# Reading an antibody interface with Hfq, edit by edit

The target is the bacterial RNA-binding protein Hfq: MAKSQINVQDQFLNKVRKEKIWVNVQLTTGKELEGYITSFDNFSLILKSSTDQLIYKHAISCISPYDKTGKFQTFEEKPGT

The starting binder is an antibody Fv: VH: EVQLLESGGGLVQPGGSLRLSCAASGFTFRISTMSWVRQAPGKGLEWVSTIAASGRFIYYADSVQGRFTISRDNSKNTLYLQMNSLRAEDTAVYYCAKFIFLFDTDSRSYWGQGTLVTVSS VL: QSVLTQPPSASGTPGQRVTISCSGSSSKTEDLIFSWYQQLPGTAPKLLIYSNNLRPSGVPDRFSGSKSGTSASLAISGLRSEDEADYYCQGFDIFRFRHVFGGGTKLTVL

Predicted structure:
């Protein structure tokens, strides 16, 4: 494992945790979870919403933060348009 | 054999509209974050837009916000860019691209060969 | 206008080490993650460096990247004539999920 890749992941996770940024976590299965990241280590993170979930990093394909104002700045469109 | 194949470029008048498509194969498109990048003739690269794998998280450069709409159809492995209210400064080769993201298990970046959009009277 | 500034040109002789800078503005380039691309004429860009200093498979180790604060640097050691190309830095704002490219540097091998 390249140390720089772990360092970059930690930089992201620390920032969203400290600033309490709501995130979407897409799993490698395509399923999505949302919440705040409250803690993490080299292997996993805790995602808090109505419940706490332990998510192993190898099961994550993408983490997308929401706008700090709490509003979406994204467009969602119907497939095929 | 990864392929990203852009199409839909052409000549269009200012104020017109154009829809670009990018057909993807050779990787798992439905879990990949995808982007459009453009390059005006003789100029540098400019990021245009990014869409997360689910299609729910979408990001635009300020220069195109409100005029362009990125979308995807994961059942067809296809990325789209709807371009409205086109201006001369939108003239560029448009690339479909996959960047490497922090948690991406595929440590590879993919780029198409681009499709030319010319906005001229 | 790019928020990442690169010199418009750079040059070196074969065998020399050349560096290309990519300087960010302080307030809007905080916490950028840098990548570097090589672009030969008439072709799509090719990734050289990602996550500040990692090389994808197939990129020779004479290409190296580094980051210091809001700035990044690409170094090319053992310069070769085939390195003559345009080079772009790319910053990724991991917090806002936005990308920015530098203006590009034309490298000439003398």

Binder residues are labelled HC (heavy chain) or LC (light chain) and numbered sequentially along each chain; unlabelled residues belong to Hfq. Every structure and outcome here comes from prediction rather than experiment.

The site has a helical side and a strand side. On the first, HC Leu102 and HC Phe103 of CDR-H3 settle around Val8, Gln9, Phe12 and Leu13, while the light chain reaches Ser4, Gln5, Lys15 and Glu19. On the second, CDR-H2 meets Asn24, Ser64 and the acidic pair Glu32 and Glu34. Each variant is compared with the reference, the best design so far, initially the starting Fv.

## 1. LC Asp31 to Tyr

LC Asp31, in CDR-L1, forms a salt bridge with Lys15. With tyrosine, predicted binding is reduced. The complex cannot be placed reliably, but losing the charge pair is a plausible cause.

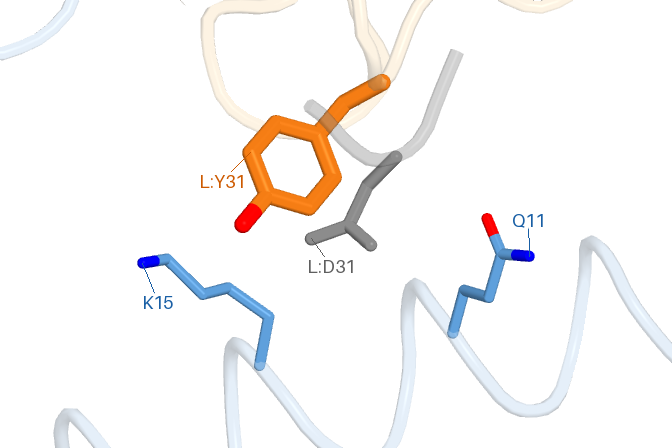
LC Asp31 to Tyr beside Gln11 and Lys15, with the old side chain gray, the new one orange and target residues blue. The close-ups each come from a single predicted structure, whose polar contacts are dashed; the text goes by what most predictions agree on, which may be fewer bonds.

## 2. HC Tyr59 to Phe

HC Tyr59, in CDR-H2, grazes Ser64 and Pro65. Removing its hydroxyl weakens the modelled interaction. No dependable structure emerges, and those light contacts do not explain the loss.

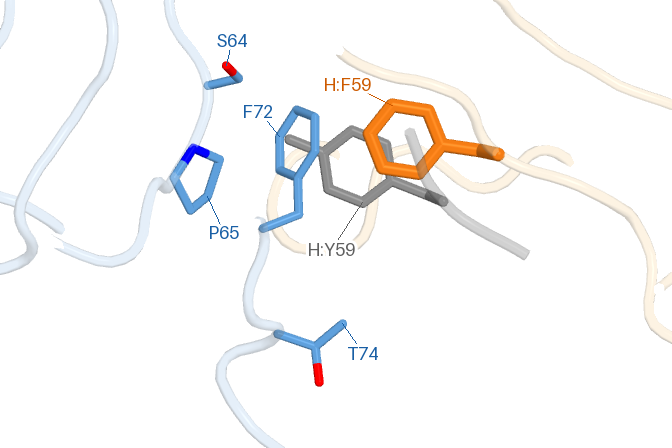
HC Tyr59 to Phe, with Ser64, Pro65, Phe72 and Thr74.

## 3. HC Ala52 to Asn

HC Ala52, also in CDR-H2, just reaches Ser64. Predicted binding is improved, and this variant becomes the reference. The asparagine brushes Gln26 and Ser64, while HC Arg56 gains a hydrogen bond to Tyr66. The benefit may be indirect, through how the loop sits.

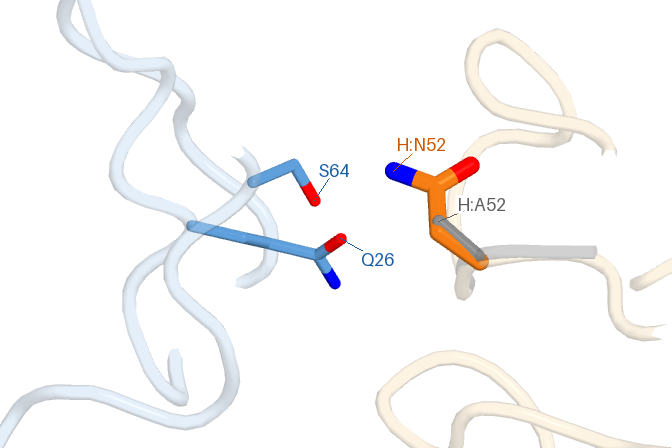
HC Ala52 to Asn near Gln26 and Ser64.

## 4. LC Ile33 to Leu

LC Ile33, in CDR-L1, rests against Val8. The swap is expected to hurt. There is no trustworthy pose to inspect, but since both residues are hydrophobic and equal in size, the branching of isoleucine may matter.

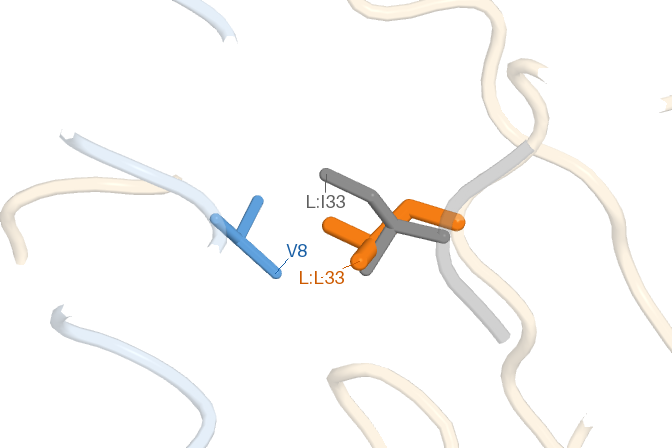
LC Ile33 to Leu beside Val8.

## 5. HC Ser54 to Asn

HC Ser54, in CDR-H2, hydrogen-bonds to Glu32. Predicted binding is essentially unchanged, so serine stays. Asparagine bonds to the same glutamate, suggesting that either small donor serves.

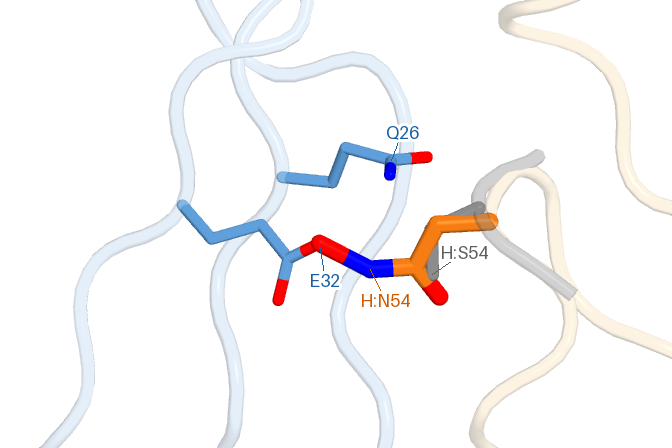
HC Ser54 to Asn, with Gln26 and Glu32.

## 6. LC Asp31 to Gly

This edit removes the side chain that pairs with Lys15. By the model, the variant is less likely to bind. Glycine only skims Gln11, the salt bridge is gone, and HC Leu102 loses its packing against Gln9. Together with the tyrosine result, this points to a preference for negative charge here.

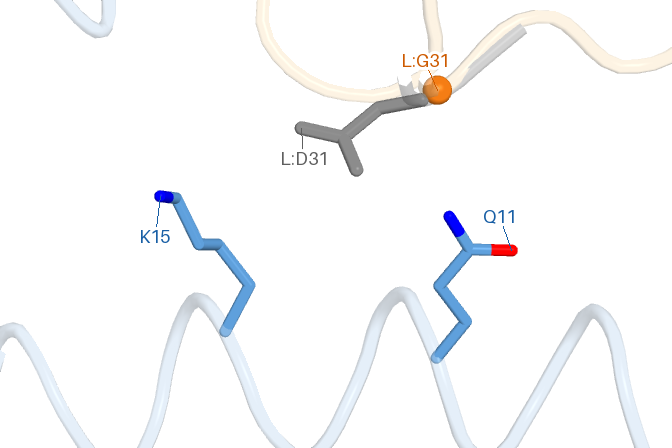
LC Asp31 to Gly near Gln11 and Lys15.

## 7. HC Arg30 to Tyr, HC Ile58 to Trp and LC Phe97 to Leu

In the reference, HC Arg30 of CDR-H1 hydrogen-bonds to the Thr29 backbone, HC Ile58 of CDR-H2 has no persistent contact, and LC Phe97 of CDR-L3 grazes Cys62, Ile63 and Pro65. Together, the edits reduce predicted binding.

HC Trp58 now lies against Gln73 and LC Leu97 against Pro65, and HC Ser54 gains a backbone bond to Gln26. However, HC Tyr30 lacks the bond to Thr29, and LC Ser51 loses its bond to Gln5. The losses may outweigh the gains, though no single edit can be blamed.

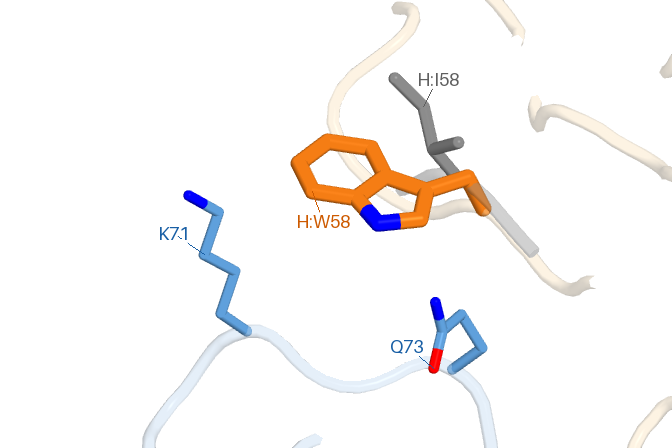
HC Ile58 to Trp, with Lys71 and Gln73.

## 8. LC Phe97 to Arg

Here LC Phe97, lightly touching Cys62, Ile63 and Pro65, changes alone. The modelled interaction gets weaker. Arginine keeps those marginal contacts and some packing appears elsewhere, but LC Ser51 again loses its bond to Gln5. A charge probably suits this largely nonpolar patch poorly.

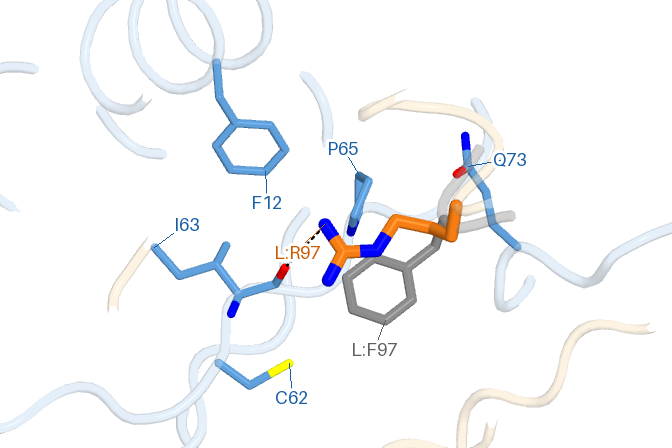
LC Phe97 to Arg, with Cys62, Ile63 and Pro65.

## 9. LC Ile94 to Trp

LC Ile94, in CDR-L3, sits against Gln11 and Phe12. Tryptophan leaves predicted binding about level and is not kept. It covers Phe12, Lys15 and Val16, while HC Leu102 loses packing against Gln9, so the larger ring appears to trade one contact for another.

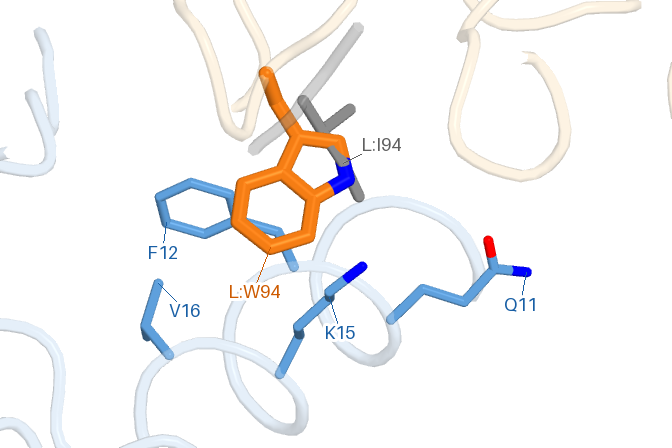
LC Ile94 to Trp beside Gln11, Phe12, Lys15 and Val16.

## 10. HC Ile31 to Pro

HC Ile31, in CDR-H1, leans on Thr28. Predicted binding is reduced with proline. It makes only a faint contact with Ser61, and neighbouring HC Arg30 loses its bond to Thr29. The constrained backbone may reshape the loop.

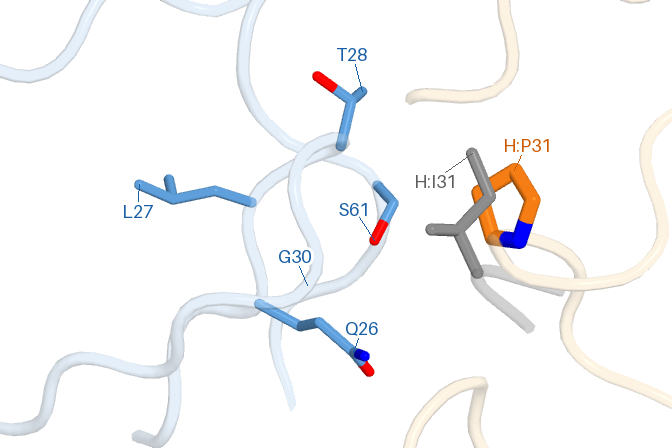
HC Ile31 to Pro, with Gln26, Thr28 and Ser61.

## 11. HC Phe57 to Asp

The ring of HC Phe57, in CDR-H2, lies across Asn24, Ser64 and Tyr66. Aspartate makes binding less likely in the model. It hydrogen-bonds to Ser64 but gives up the ring's packing, and a small polar group probably cannot replace that broad surface.

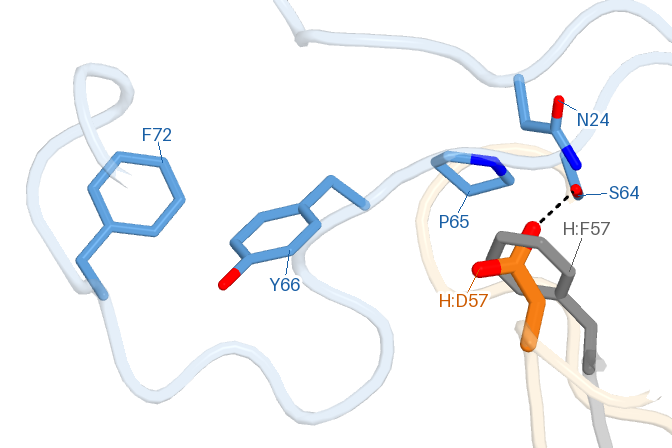
HC Phe57 to Asp among Asn24, Ser64 and Tyr66.

## 12. HC Tyr59 to Phe

This edit returns with HC Asn52 in place, where HC Tyr59 rests against Gln73. It is again expected to hurt. Phenylalanine holds no lasting contact, and CDR-L2 loses contacts with Ala2 and Ser4. Both results suggest that the hydroxyl matters, perhaps for positioning the ring.

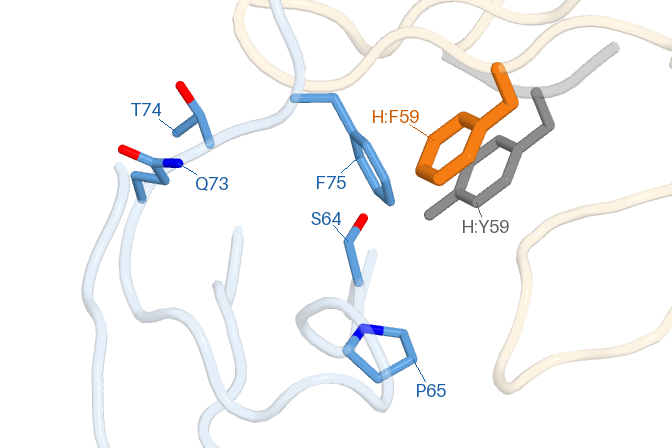
HC Tyr59 to Phe, with Ser64, Pro65 and Gln73.

## 13. HC Phe57 to Tyr, HC Phe101 to Glu and LC Phe95 to Lys

HC Phe57 covers Asn24, Ser64 and Tyr66, HC Phe101 of CDR-H3 touches Cys62, and LC Phe95 of CDR-L3 lies against Lys15 and Ile21. The modelled interaction gets stronger, and all three edits enter the reference.

HC Tyr57 keeps the ring contacts, extends to Pro65 and Phe75, and hydrogen-bonds to Glu34. LC Lys95 forms a salt bridge with Glu19, despite the nearby positive charge of Lys15. HC Glu101 only brushes the target, while HC Ile31 gains a backbone bond to Ser61. Pairing with the two target glutamates plausibly helps, but this variant cannot apportion the credit.

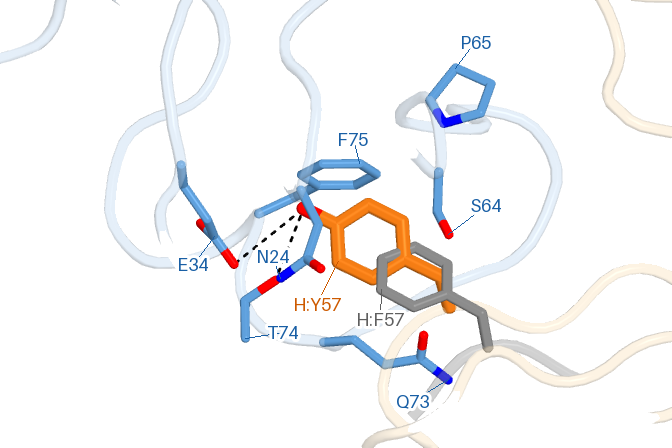
HC Phe57 to Tyr, with Asn24, Glu34, Ser64, Pro65 and Phe75.

## 14. HC Ala53 to Ser, HC Arg56 to Ile and LC Ser51 to Glu

In CDR-H2, HC Ala53 contacts Gln26 and HC Arg56 now just reaches Glu32 and Thr74. LC Ser51, in CDR-L2, hydrogen-bonds to Ser4 and Gln5 and touches Val8. Predicted binding is sharply reduced.

Without a reliable pose, the cause stays open. Glutamate may crowd the helix, or removing arginine may cost attraction to the acidic strand.

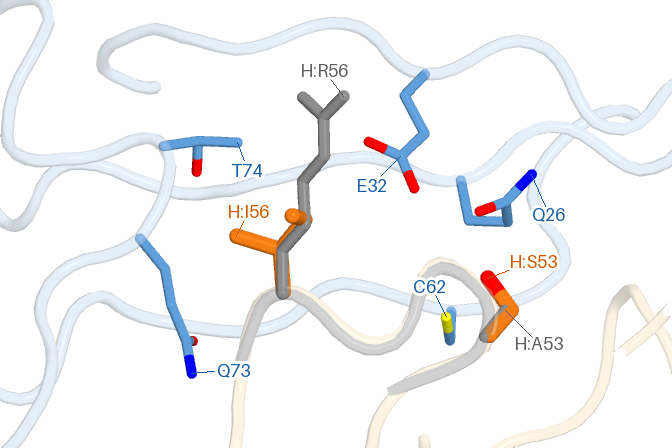
HC Arg56 to Ile and HC Ala53 to Ser, laid onto the earlier design's pose, with Gln26, Glu32 and Thr74.

## 15. HC Ser107 to Lys

HC Ser107, in CDR-H3, makes no consistent contact with Hfq. With lysine, the model finds binding more likely, and the edit is carried forward. The new side chain merely grazes Gln5, and HC Tyr57 loses contact with Phe75, so the contacts do not explain the gain.

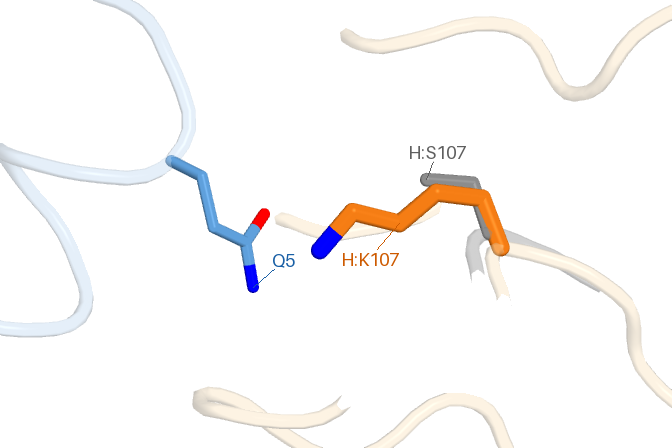
HC Ser107 to Lys near Gln5.

## 16. HC Tyr57 to Phe

HC Tyr57 hydrogen-bonds to Glu34 and spreads over Asn24, Ser64, Pro65, Tyr66 and Phe72. Restoring phenylalanine weakens the modelled interaction. Most packing survives, but the ring loses Glu34, which pairs with HC Arg56 instead, and CDR-L1 loses contacts with Gln11. This isolates the hydroxyl as useful, probably through its bond to Glu34.

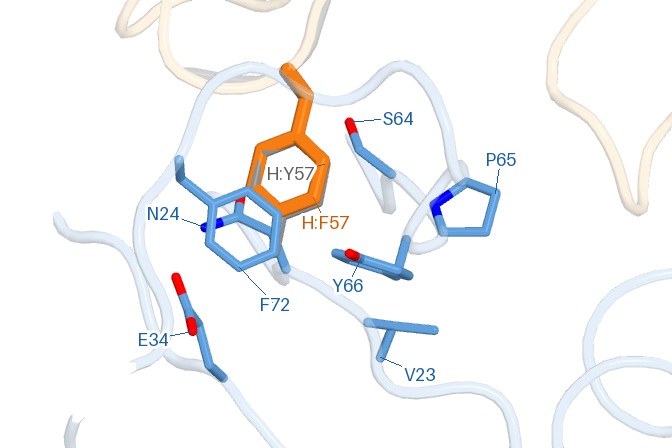
HC Tyr57 to Phe, with Asn24, Glu34, Ser64 and Tyr66.

## 17. HC Phe103 to Tyr, LC Glu30 to Tyr and LC Lys95 to Ile

HC Phe103 nestles among Gln9, Phe12, Leu13, Ile60 and Ile63. LC Glu30, in CDR-L1, has no stable target partner, and LC Lys95 pairs with Glu19. The combination is expected to hurt badly.

HC Tyr103 keeps the same neighbours, LC Tyr30 stays unengaged, and LC Ile95 touches Lys15 and Phe72 without the salt bridge. A hydroxyl in a hydrophobic pocket and a lost charge pair are both plausible costs, which cannot be separated here.

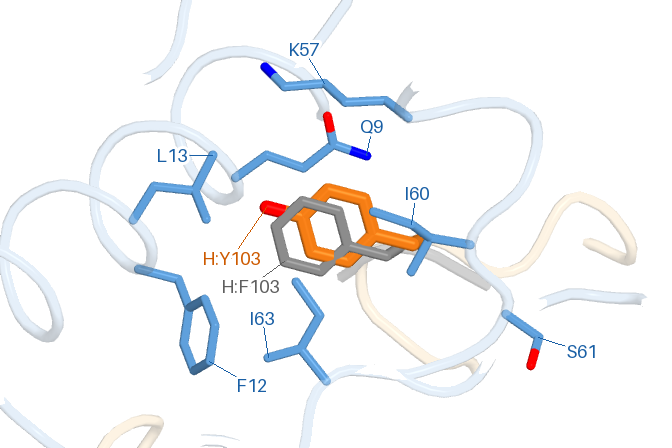
HC Phe103 to Tyr among Gln9, Phe12, Leu13, Ile60 and Ile63.

## 18. LC Tyr50 to Asn

LC Tyr50 is a framework residue in slight contact with Gln5. Asparagine reduces predicted binding. It has no regular contact with Hfq, but so small a loss explains little; the ring may support nearby loops.

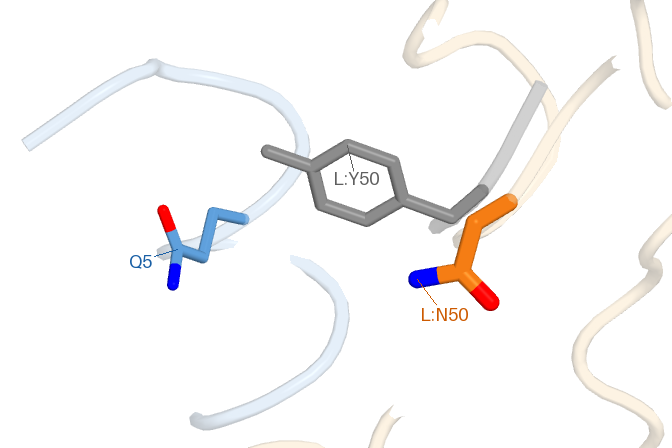
LC Tyr50 to Asn near Gln5.

## What the predictions favor against Hfq

The best design overall is variant 15: VH: EVQLLESGGGLVQPGGSLRLSCAASGFTFRISTMSWVRQAPGKGLEWVSTINASGRYIYYADSVQGRFTISRDNSKNTLYLQMNSLRAEDTAVYYCAKFIELFDTDKRSYWGQGTLVTVSS VL: QSVLTQPPSASGTPGQRVTISCSGSSSKTEDLIFSWYQQLPGTAPKLLIYSNNLRPSGVPDRFSGSKSGTSASLAISGLRSEDEADYYCQGFDIKRFRHVFGGGTKLTVL

It carries HC Asn52, HC Tyr57, HC Glu101, HC Lys107 and LC Lys95. Its predicted binding is greatly improved over the start, with moderate confidence in the modelled interface.

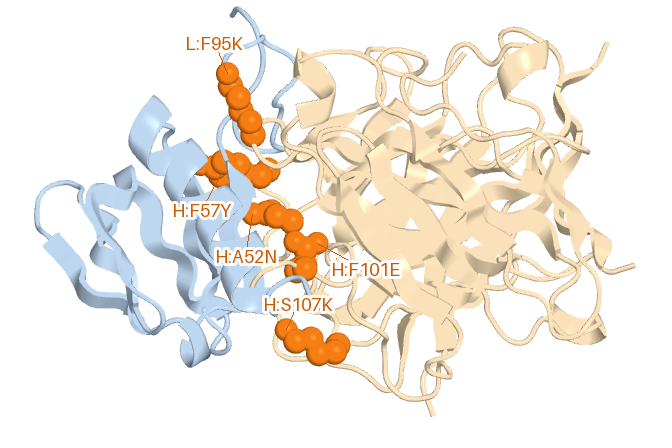
The final complex, with Hfq pale blue, the binder pale orange and side chains that differ from the start as orange spheres.

On the helical side, the favored design centres on hydrophobic HC Leu102 and HC Phe103 around Phe12, although neither is varied alone. Around them, the predictions favor isoleucine at LC 33 against Val8 and an acid at LC 31 for Lys15. Lysine at LC 95 for Glu19 and serine at LC 51 for Gln5 also fit, on evidence from combined edits only.

On the strand side, they favor tyrosine at HC 57, whose ring covers the surface while its hydroxyl reaches Glu34, and at HC 59, which bonds to the Pro65 backbone in the final model. HC 54 accepts serine or asparagine as a donor to Glu32. HC Asn52, HC Lys107 and LC Tyr50 are preferred despite little direct contact.

The predictions argue against removing either CDR-H2 tyrosine hydroxyl at HC 57 or HC 59, breaking the Lys15 salt bridge, or placing proline at HC 31, aspartate at HC 57 or arginine at LC 97. Extra bulk at LC 94 brings no predicted gain.